Q: The target is photosystem I assembly protein Ycf3, from an unclassified Methanothrix.

Target sequence: MKGLDLYNDDKIEESLQAYNRALELNPNDAEAWNNKGIDEGLLGRYDDALVSFSNAVAINESYAEAWYNMGVIYDYKGYYMTAVQAYKKATQLNPSYQKALVRRNADTDIVMARSLSCACSDPIILV

Starting minibinder sequence: SELSDEEVERVLERAKRWRIIPPEFLKKAKTPEDRRRIARLALRVLEAMEEGPDEEEVERQYDEMMRELERIQ

Co-folded model of the target and the binder:
């Protein structure tokens, strides 16, 4: 990855620090928490991003975008059923949220495909 | 029907391998009794996945497991 990627990371880090300062002044700003989580996700800081998004929805439980963003992070981490639950919340809050619906359906398919593989290859299931 | 301690840990290891439970939630189950309770719920999710593609059943079992994980602590 070339110097352009390092430049972009520097811009994201500057944005992140601006959100940190905003949150020092107003910790109850759900949008600032959500935007902080987006920056953290872009930097690959997935656990930090989840904390930031969790703060956003704790402040505003009806924040469909923050629920969607949590789902995207769980997707990157491979927790597809957890992502489905987050997308489900986003589509319940905004039924026209096409991005969330598309990802919800895709991850549901992945989970169902894995269940077929699980039944064939893992003897751990207790009878 | 009671899971032995060995079975509990085997179920939880499978839940981790299949990424059914995020690590930050599993850390909440610290006591053997909490781990046994979560293992029983995780086993129900795994069994629902195995019995066929019933999305509603899998989601329902998953929701119940996650609610219990949130109640711990």
């Amino acid at each position: 990855m070339k110097g352009l990627d390092l430049y972009n990371d520097d811009k994201i880090e500057e944005s992140l620090q601006a959100y940190n300062r905003a949150l020092e002044l107003n910790p109850n700003d759900a949008e600032a928490w959500n935007n902080k989580g987006i920056d953290e996700g872009l930097l690959g800081r997935y656990d930090d991003a989840l904390v930031s998004f969790s703060n956003a929805v704790a402040i505003n439980e009806s924040y469909a975008e923050a629920w969607y963003n949590m789902g995207v992070i769980y997707d990157y981490k491979g927790y597809y059923m957890t992502a489905v639950q987050a997308y489900k919340k986003a589509t319940q809050l905004n039924p026209s949220y096409q991005k969330a619906l598309v990802r919800r359906n895709a991850d549901t398919d992945i989970v169902m495909a894995r269940s077929l593989s699980c039944a064939c290859s893992d003897p751990i299931i207790l009878v | 029907s009671e899971l032995s301690d060995e079975e509990v840990e085997r179920v939880l290891e499978r839940a981790k391998r299949w990424r059914i439970i995020p690590p930050e939630f599993l850390k909440k189950a610290k006591t053997p009794e909490d781990r046994r309770r979560i293992a029983r719920l995780a086993l129900r999710v795994l069994e629902a996945m195995e019995e066929g593609p019933d999305e509603e059943e899998v989601e329902r079992q998953y929701d119940e497991m996650m609610r219990e994980l949130e109640r711990i602590q």

A: All structures and binding effects discussed here are computed predictions, not measurements.

Q: The first mutant is R19M+E59A. Binder loop residue Arg19 hydrogen-bonds to the target's Lys77 backbone and lies against Gly78 and Tyr79, while binder Glu59 forms a salt bridge with target Lys88. Would this mutant hold on more firmly?

A: No, far less firmly, by prediction, and no reliable bound arrangement emerges. Methionine cannot donate that hydrogen bond and alanine cannot form a salt bridge; either loss could be responsible.

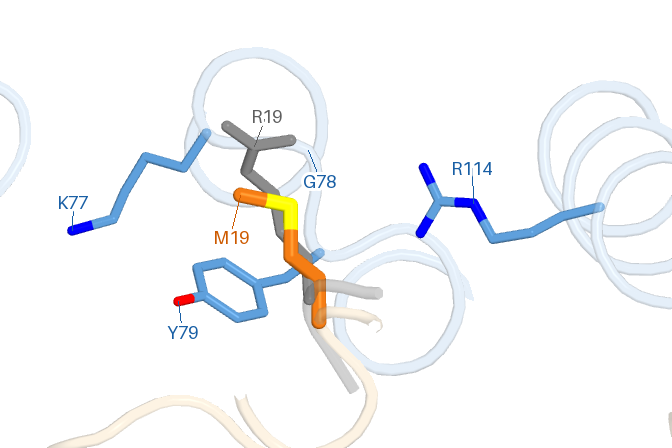
R19M beside target Lys77, Gly78 and Tyr79, with the old side chain gray, the new one orange and target residues blue. Only one of the repeated predictions is pictured each time, with dashes for its possible hydrogen bonds; the description keeps to bonds found in a majority of the models.

Q: P22E replaces a binder loop proline nestled against target Tyr74, Tyr79 and Thr82. Is it a stronger or weaker binder than the running best, still the starting design?

A: A much weaker one in the model, with no trustworthy placement. Proline's compact ring probably suits this aromatic patch and steadies the loop, whereas glutamate brings charge and flexibility.

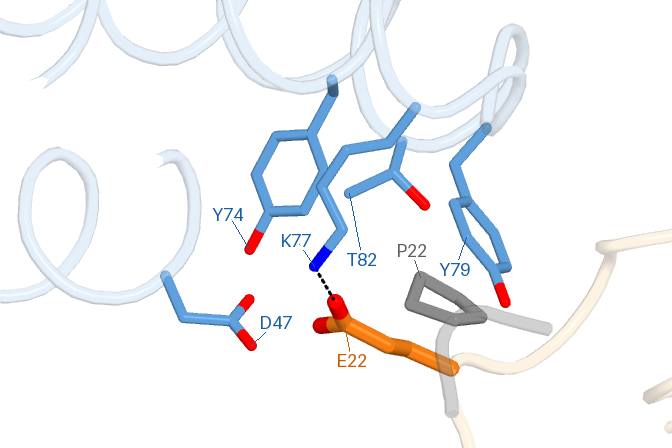
P22E with target Tyr74, Tyr79 and Thr82.

Q: Suppose R19K+E55P is swapped in. Binder Arg19 holds the target's Lys77 backbone; binder Glu55 rests on target Thr108 and Met112, close to the like-charged Asp109. Is that an upgrade?

A: Yes, a predicted upgrade, and it becomes the running best. Lys19 preserves arginine's contacts, Pro55 keeps Thr108 and Met112, and binder Leu46 now meets target Ile124. Relief of charge repulsion may help, though neither edit is tested alone.

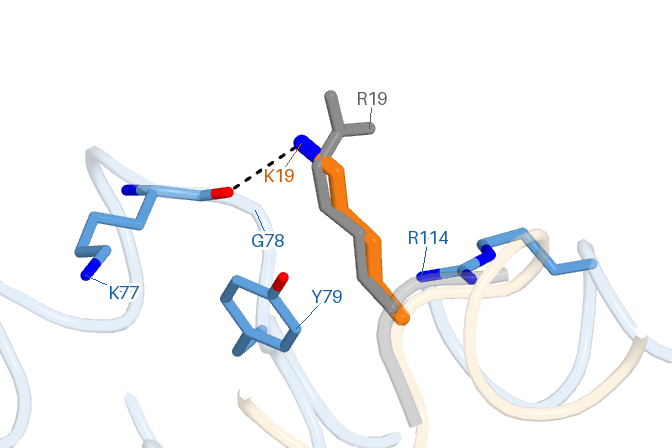
R19K with target Lys77, Gly78 and Tyr79.

Q: In R14L+M66Q, binder Arg14 starts out hydrogen-bonded to the target backbone at Cys118 and Asp122, also touching Pro123 and Ile124. Binder Met66 leans on target Gln85. Tighter or looser than the running best?

A: Looser, as modelled. Leu14 only grazes Asp122 and Ile124, Gln66 makes no lasting contact, and the binder's fourth helix gains some contacts while losing others. The lost hydrogen bonds or the lost methionine packing could explain it.

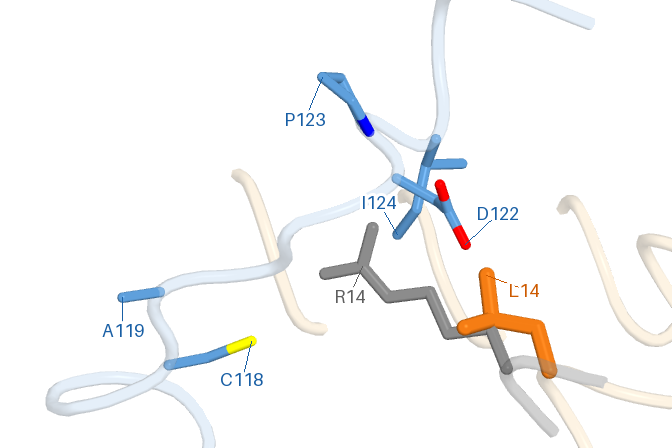
R14L with target Cys118, Asp122, Pro123 and Ile124.

Q: L26R+L69I changes two binder leucines, neither in consistent contact with the target. How does it affect the bound state?

A: The bound state is predicted to be stabilised, so both edits carry forward. Arg26 just brushes target Tyr79, Ile69 stays clear, and binder Arg17 loses a salt bridge to target Asp122. These contacts do not explain the gain.

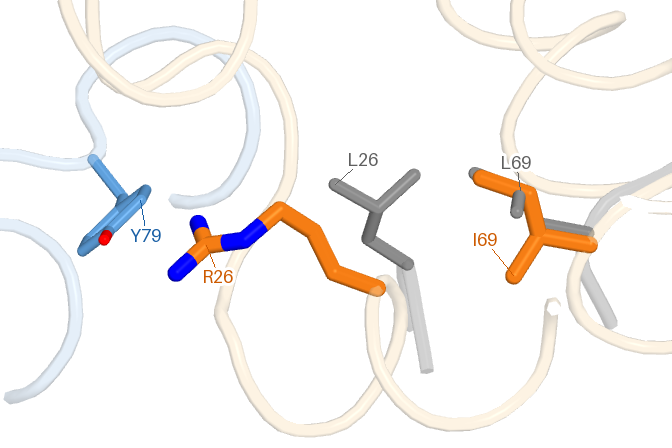
L26R+L69I, with target Tyr79.

Q: Binder Glu24 hydrogen-bonds to target Tyr74 but sits near the negative Asp47. With E24M, would the binder hold on more firmly?

A: No, the predicted hold is far weaker. Met24 scarcely reaches Tyr74, and new contacts elsewhere, including the returning bridge from binder Arg17 to target Asp122, fail to compensate. The hydrogen bond apparently outweighs the repulsion.

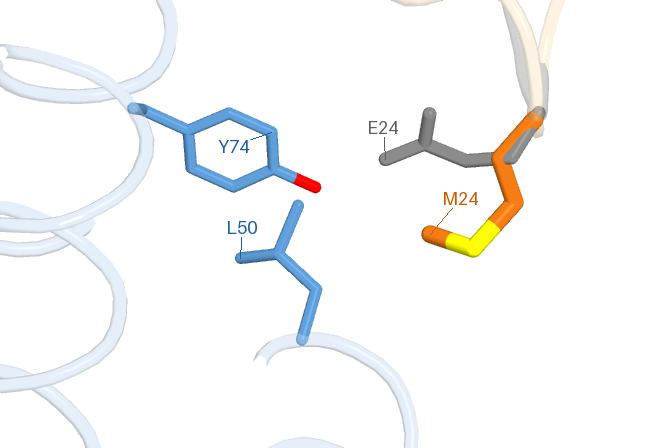
E24M with target Leu50 and Tyr74.

Q: Next is D54E+Y62K. Binder Asp54 skims target Met112, while binder Tyr62 lies against target Met81 and Thr82 and hydrogen-bonds to the latter. Stronger or weaker?

A: Much weaker in the prediction, which finds no dependable complex. Lysine lacks tyrosine's broad ring and hydroxyl, making it the likelier cause, but the edits are not separated.

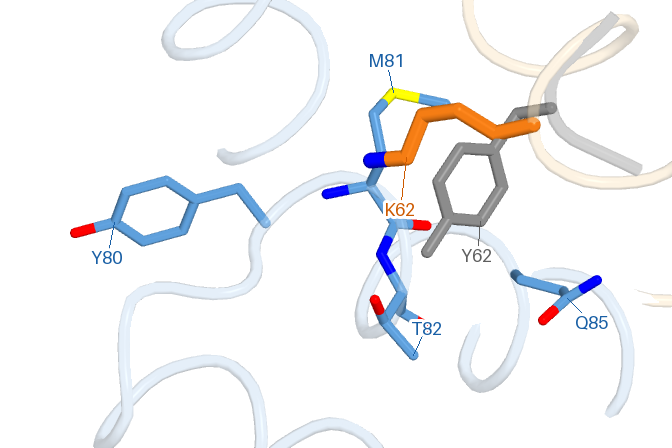
Y62K laid onto the earlier design's pose, with target Met81, Thr82 and Gln85.

Q: Suppose we take L3D+F25L. Binder Leu3 has no regular target partner, and binder Phe25 lightly touches target Tyr74. An upgrade?

A: No, a computed downgrade. Neither new residue engages the target; binder Met49 loses its packing against target Ser115, while binder Pro53 gains target Met112. Phe25 may support the binder's local shape, although Asp3 could also matter.

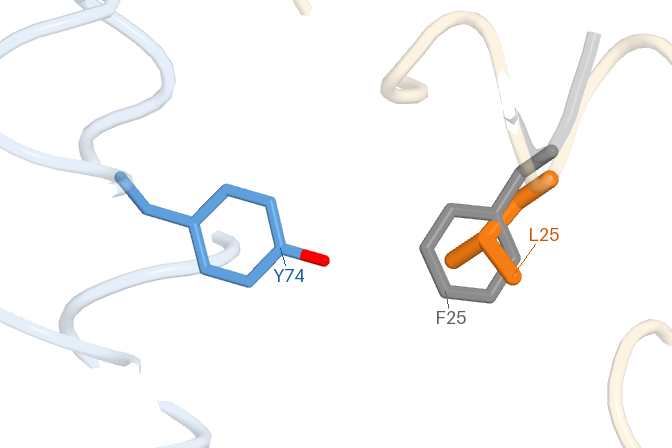
F25L with target Tyr74.

Q: E24P+F25N alters both binder residues beside target Tyr74: the hydrogen-bonding Glu24 and the glancing Phe25. Tighter or looser?

A: Far looser, by prediction, with no credible docking. Proline cannot supply glutamate's hydrogen bond and asparagine gives up the aromatic bulk, so both edits plausibly contribute.

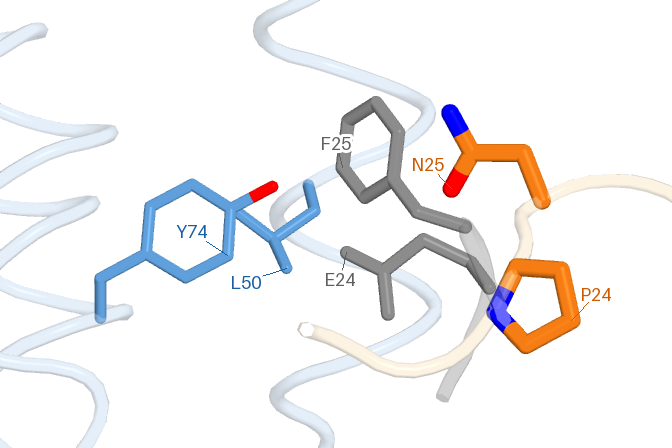
E24P+F25N with target Leu50 and Tyr74.

Q: What does W18Q+I20L do to the bound state? Binder Trp18 lies against target Arg114 and Cys118, its backbone hydrogen-bonding to Arg114, and binder Ile20 grazes target Thr82.

A: The modelled bound state is stabilised, making this the running best. Gln18 has no persistent contact, and Leu20 still only grazes Thr82. The tryptophan contacts seem dispensable, but the source of the gain is unclear.

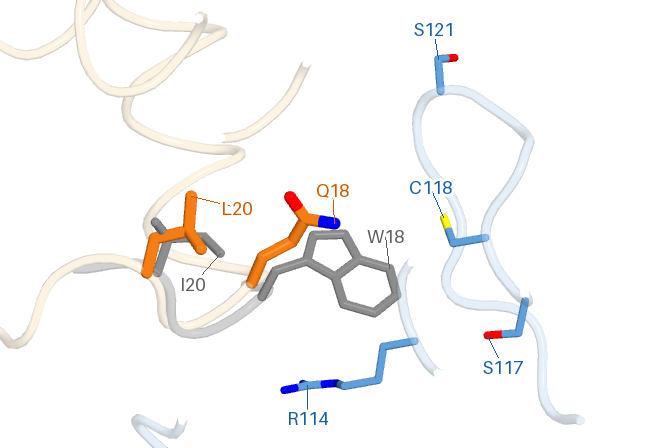
W18Q+I20L with target Arg114 and Cys118.

Q: Binder Lys19 hydrogen-bonds to the target's Lys77 backbone and touches Gly78 and Tyr79. Would K19D give a firmer hold?

A: No, a less firm one is expected. Asp19 retains only Tyr79. A backbone carbonyl pairs with a hydrogen-bond donor, and short, negative aspartate probably cannot stand in for lysine or arginine.

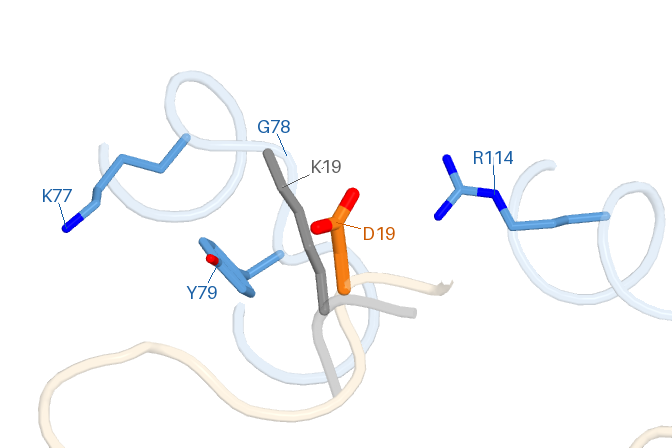
K19D with target Lys77, Gly78 and Tyr79.

Q: K19A+D54S replaces that same lysine along with binder Asp54, which skims target Met112. Stronger or weaker than the running best?

A: Much weaker, as computed. Ala19 keeps only Tyr79, and Ser54 makes no stable contact. This fits a need for a long donor at position 19, though the serine may share responsibility.

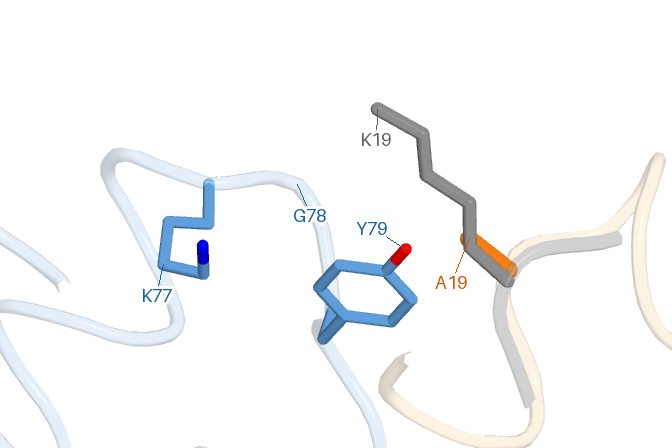
K19A with target Lys77, Gly78 and Tyr79.

Q: Suppose E51R reverses the charge at binder Glu51, which does not engage the target. An upgrade?

A: No, more of a wash in the model, so it is not kept. Arg51 also finds no partner, which probably explains the tolerance, although binder Met49 loses its backbone hydrogen bond to target Ser115.

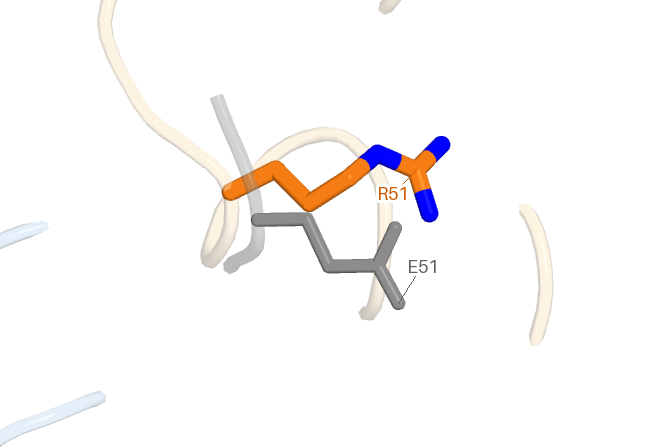
E51R, with no target residue close enough to draw.

Q: Binder Glu59 now touches target Val84 and forms a salt bridge with Arg104. Is E59D tighter or looser?

A: Neither; predicted affinity roughly matches the running best, which stays. Asp59 gives up those contacts and pairs with target Lys88. With two basic partners nearby, either acid length seems to serve.

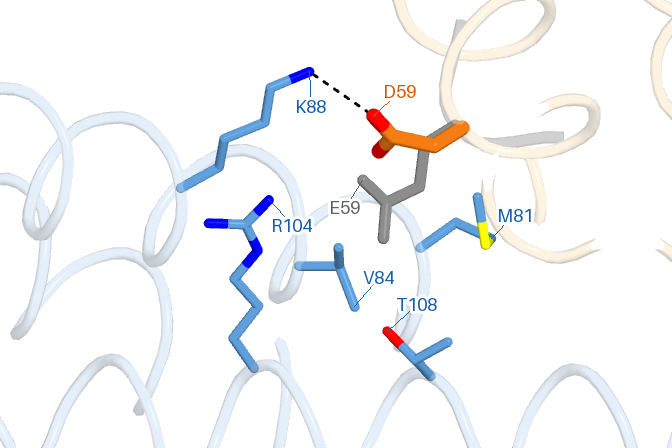
E59D with target Val84, Lys88 and Arg104.

Q: Consider R14M+D63E. Binder Arg14 by now has no consistent target contact; binder Asp63 hydrogen-bonds to target Gln85 and forms a salt bridge with Lys88. What happens to the bound state?

A: It is essentially unaltered in the prediction, and neither edit is kept. Met14 stays unengaged, and binder Glu59 loses target Val84. Glu63 touches Gln85 without the hydrogen bond but preserves the salt bridge, which may be what matters.

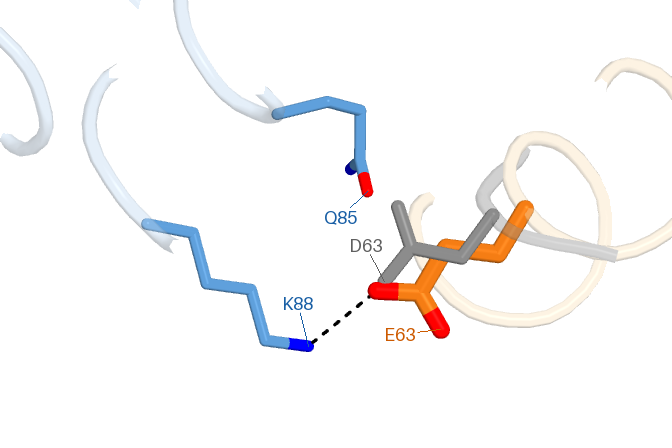
D63E with target Gln85 and Lys88.

Q: Binder loop residue Ala29 makes no sustained contact with the target. Would A29L hold on more firmly?

A: Yes, more firmly according to the model, and the edit carries forward. Leu29 does not engage the target either, so contacts offer no explanation. It might steady the binder's own fold.

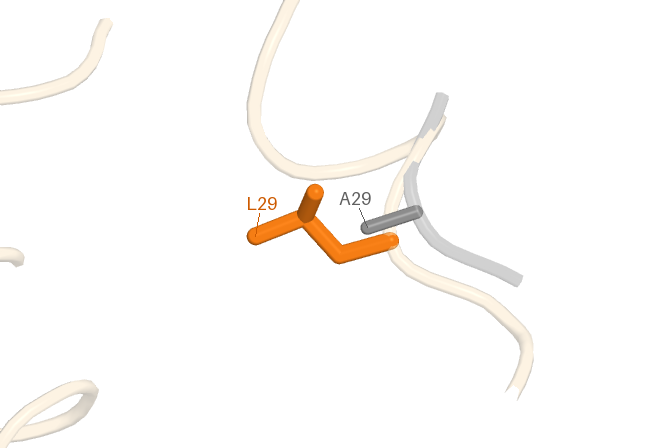
A29L, with no target residue close enough to draw.

Q: In Q18W+F25H, binder Gln18 and Phe25 begin with only faint contacts, to target Cys118 and Tyr74 respectively. Stronger or weaker?

A: Weaker, by prediction. Trp18 spreads over target Arg114, Ser115 and Cys118, while His25 loses touch with Tyr74. Extra contact does not guarantee a gain. Every mutant replacing Phe25 fares worse, but always alongside another edit.

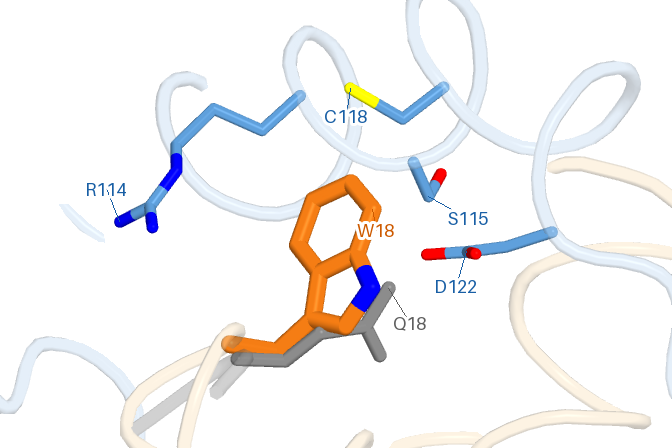
Q18W with target Arg114, Ser115 and Cys118.

Q: Suppose P22A+D63Q goes in. Binder Pro22 sits against target Tyr74, Tyr79 and Thr82, and binder Asp63 pairs with target Gln85 and Lys88. An upgrade?

A: No, a large predicted downgrade. Ala22 keeps the tyrosines but loses Thr82; Gln63 keeps the hydrogen bond but loses the salt bridge. Binder Glu59 and Met66 also slip off target Val84 and Gln85. The lost ring and the lost charge may both count.

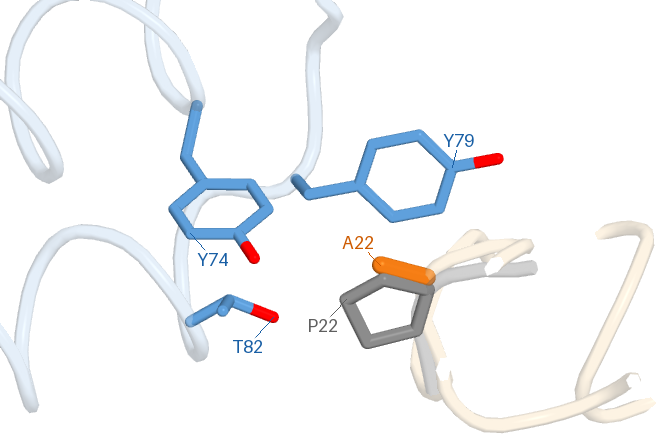
P22A with target Tyr74, Tyr79 and Thr82.

Q: Which design is best overall?

A: The one carrying W18Q+R19K+I20L+L26R+A29L+E55P+L69I. It is predicted to bind far better than the start, with a confidently modelled interface.

Final sequence: SELSDEEVERVLERAKRQKLIPPEFRKKLKTPEDRRRIARLALRVLEAMEEGPDPEEVERQYDEMMREIERIQ

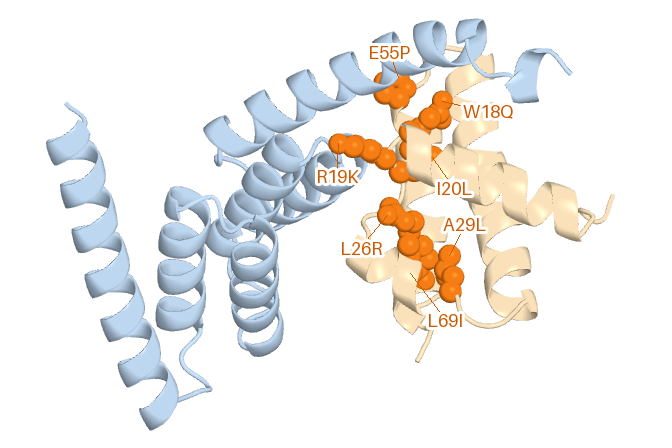
The final complex, with the target pale blue, the binder pale orange and side chains that differ from the start as orange spheres.

Q: What does this target want from a binder?

A: Around the target's Tyr74 and Tyr79, the predictions favor a long, positive donor at binder position 19 for the Lys77 backbone, prolines at 22 and 23 against the rings, and Glu24 hydrogen-bonding to Tyr74.

Along the binder's fourth helix, they favor Tyr62 on target Met81 and Thr82, with nonpolar Pro55, Val58 and Met66 against target Thr108, Met112 and Gln85. Acids of either length suit binder positions 59 and 63, facing target Arg104 and Lys88. Support here comes largely from contacts and paired edits. Binder Arg17, Met49 and Glu50 complete the interface at target Asp122, Ser115 and Ile125, and Leu29 helps without direct contact.

The predictions argue most directly against acids at binder positions 19 and 22 and against trading Glu24 for methionine. Less certainly, they discourage replacing Phe25 or Tyr62, neutralising the acids at 59 and 63, or restoring tryptophan at 18 just to add contact.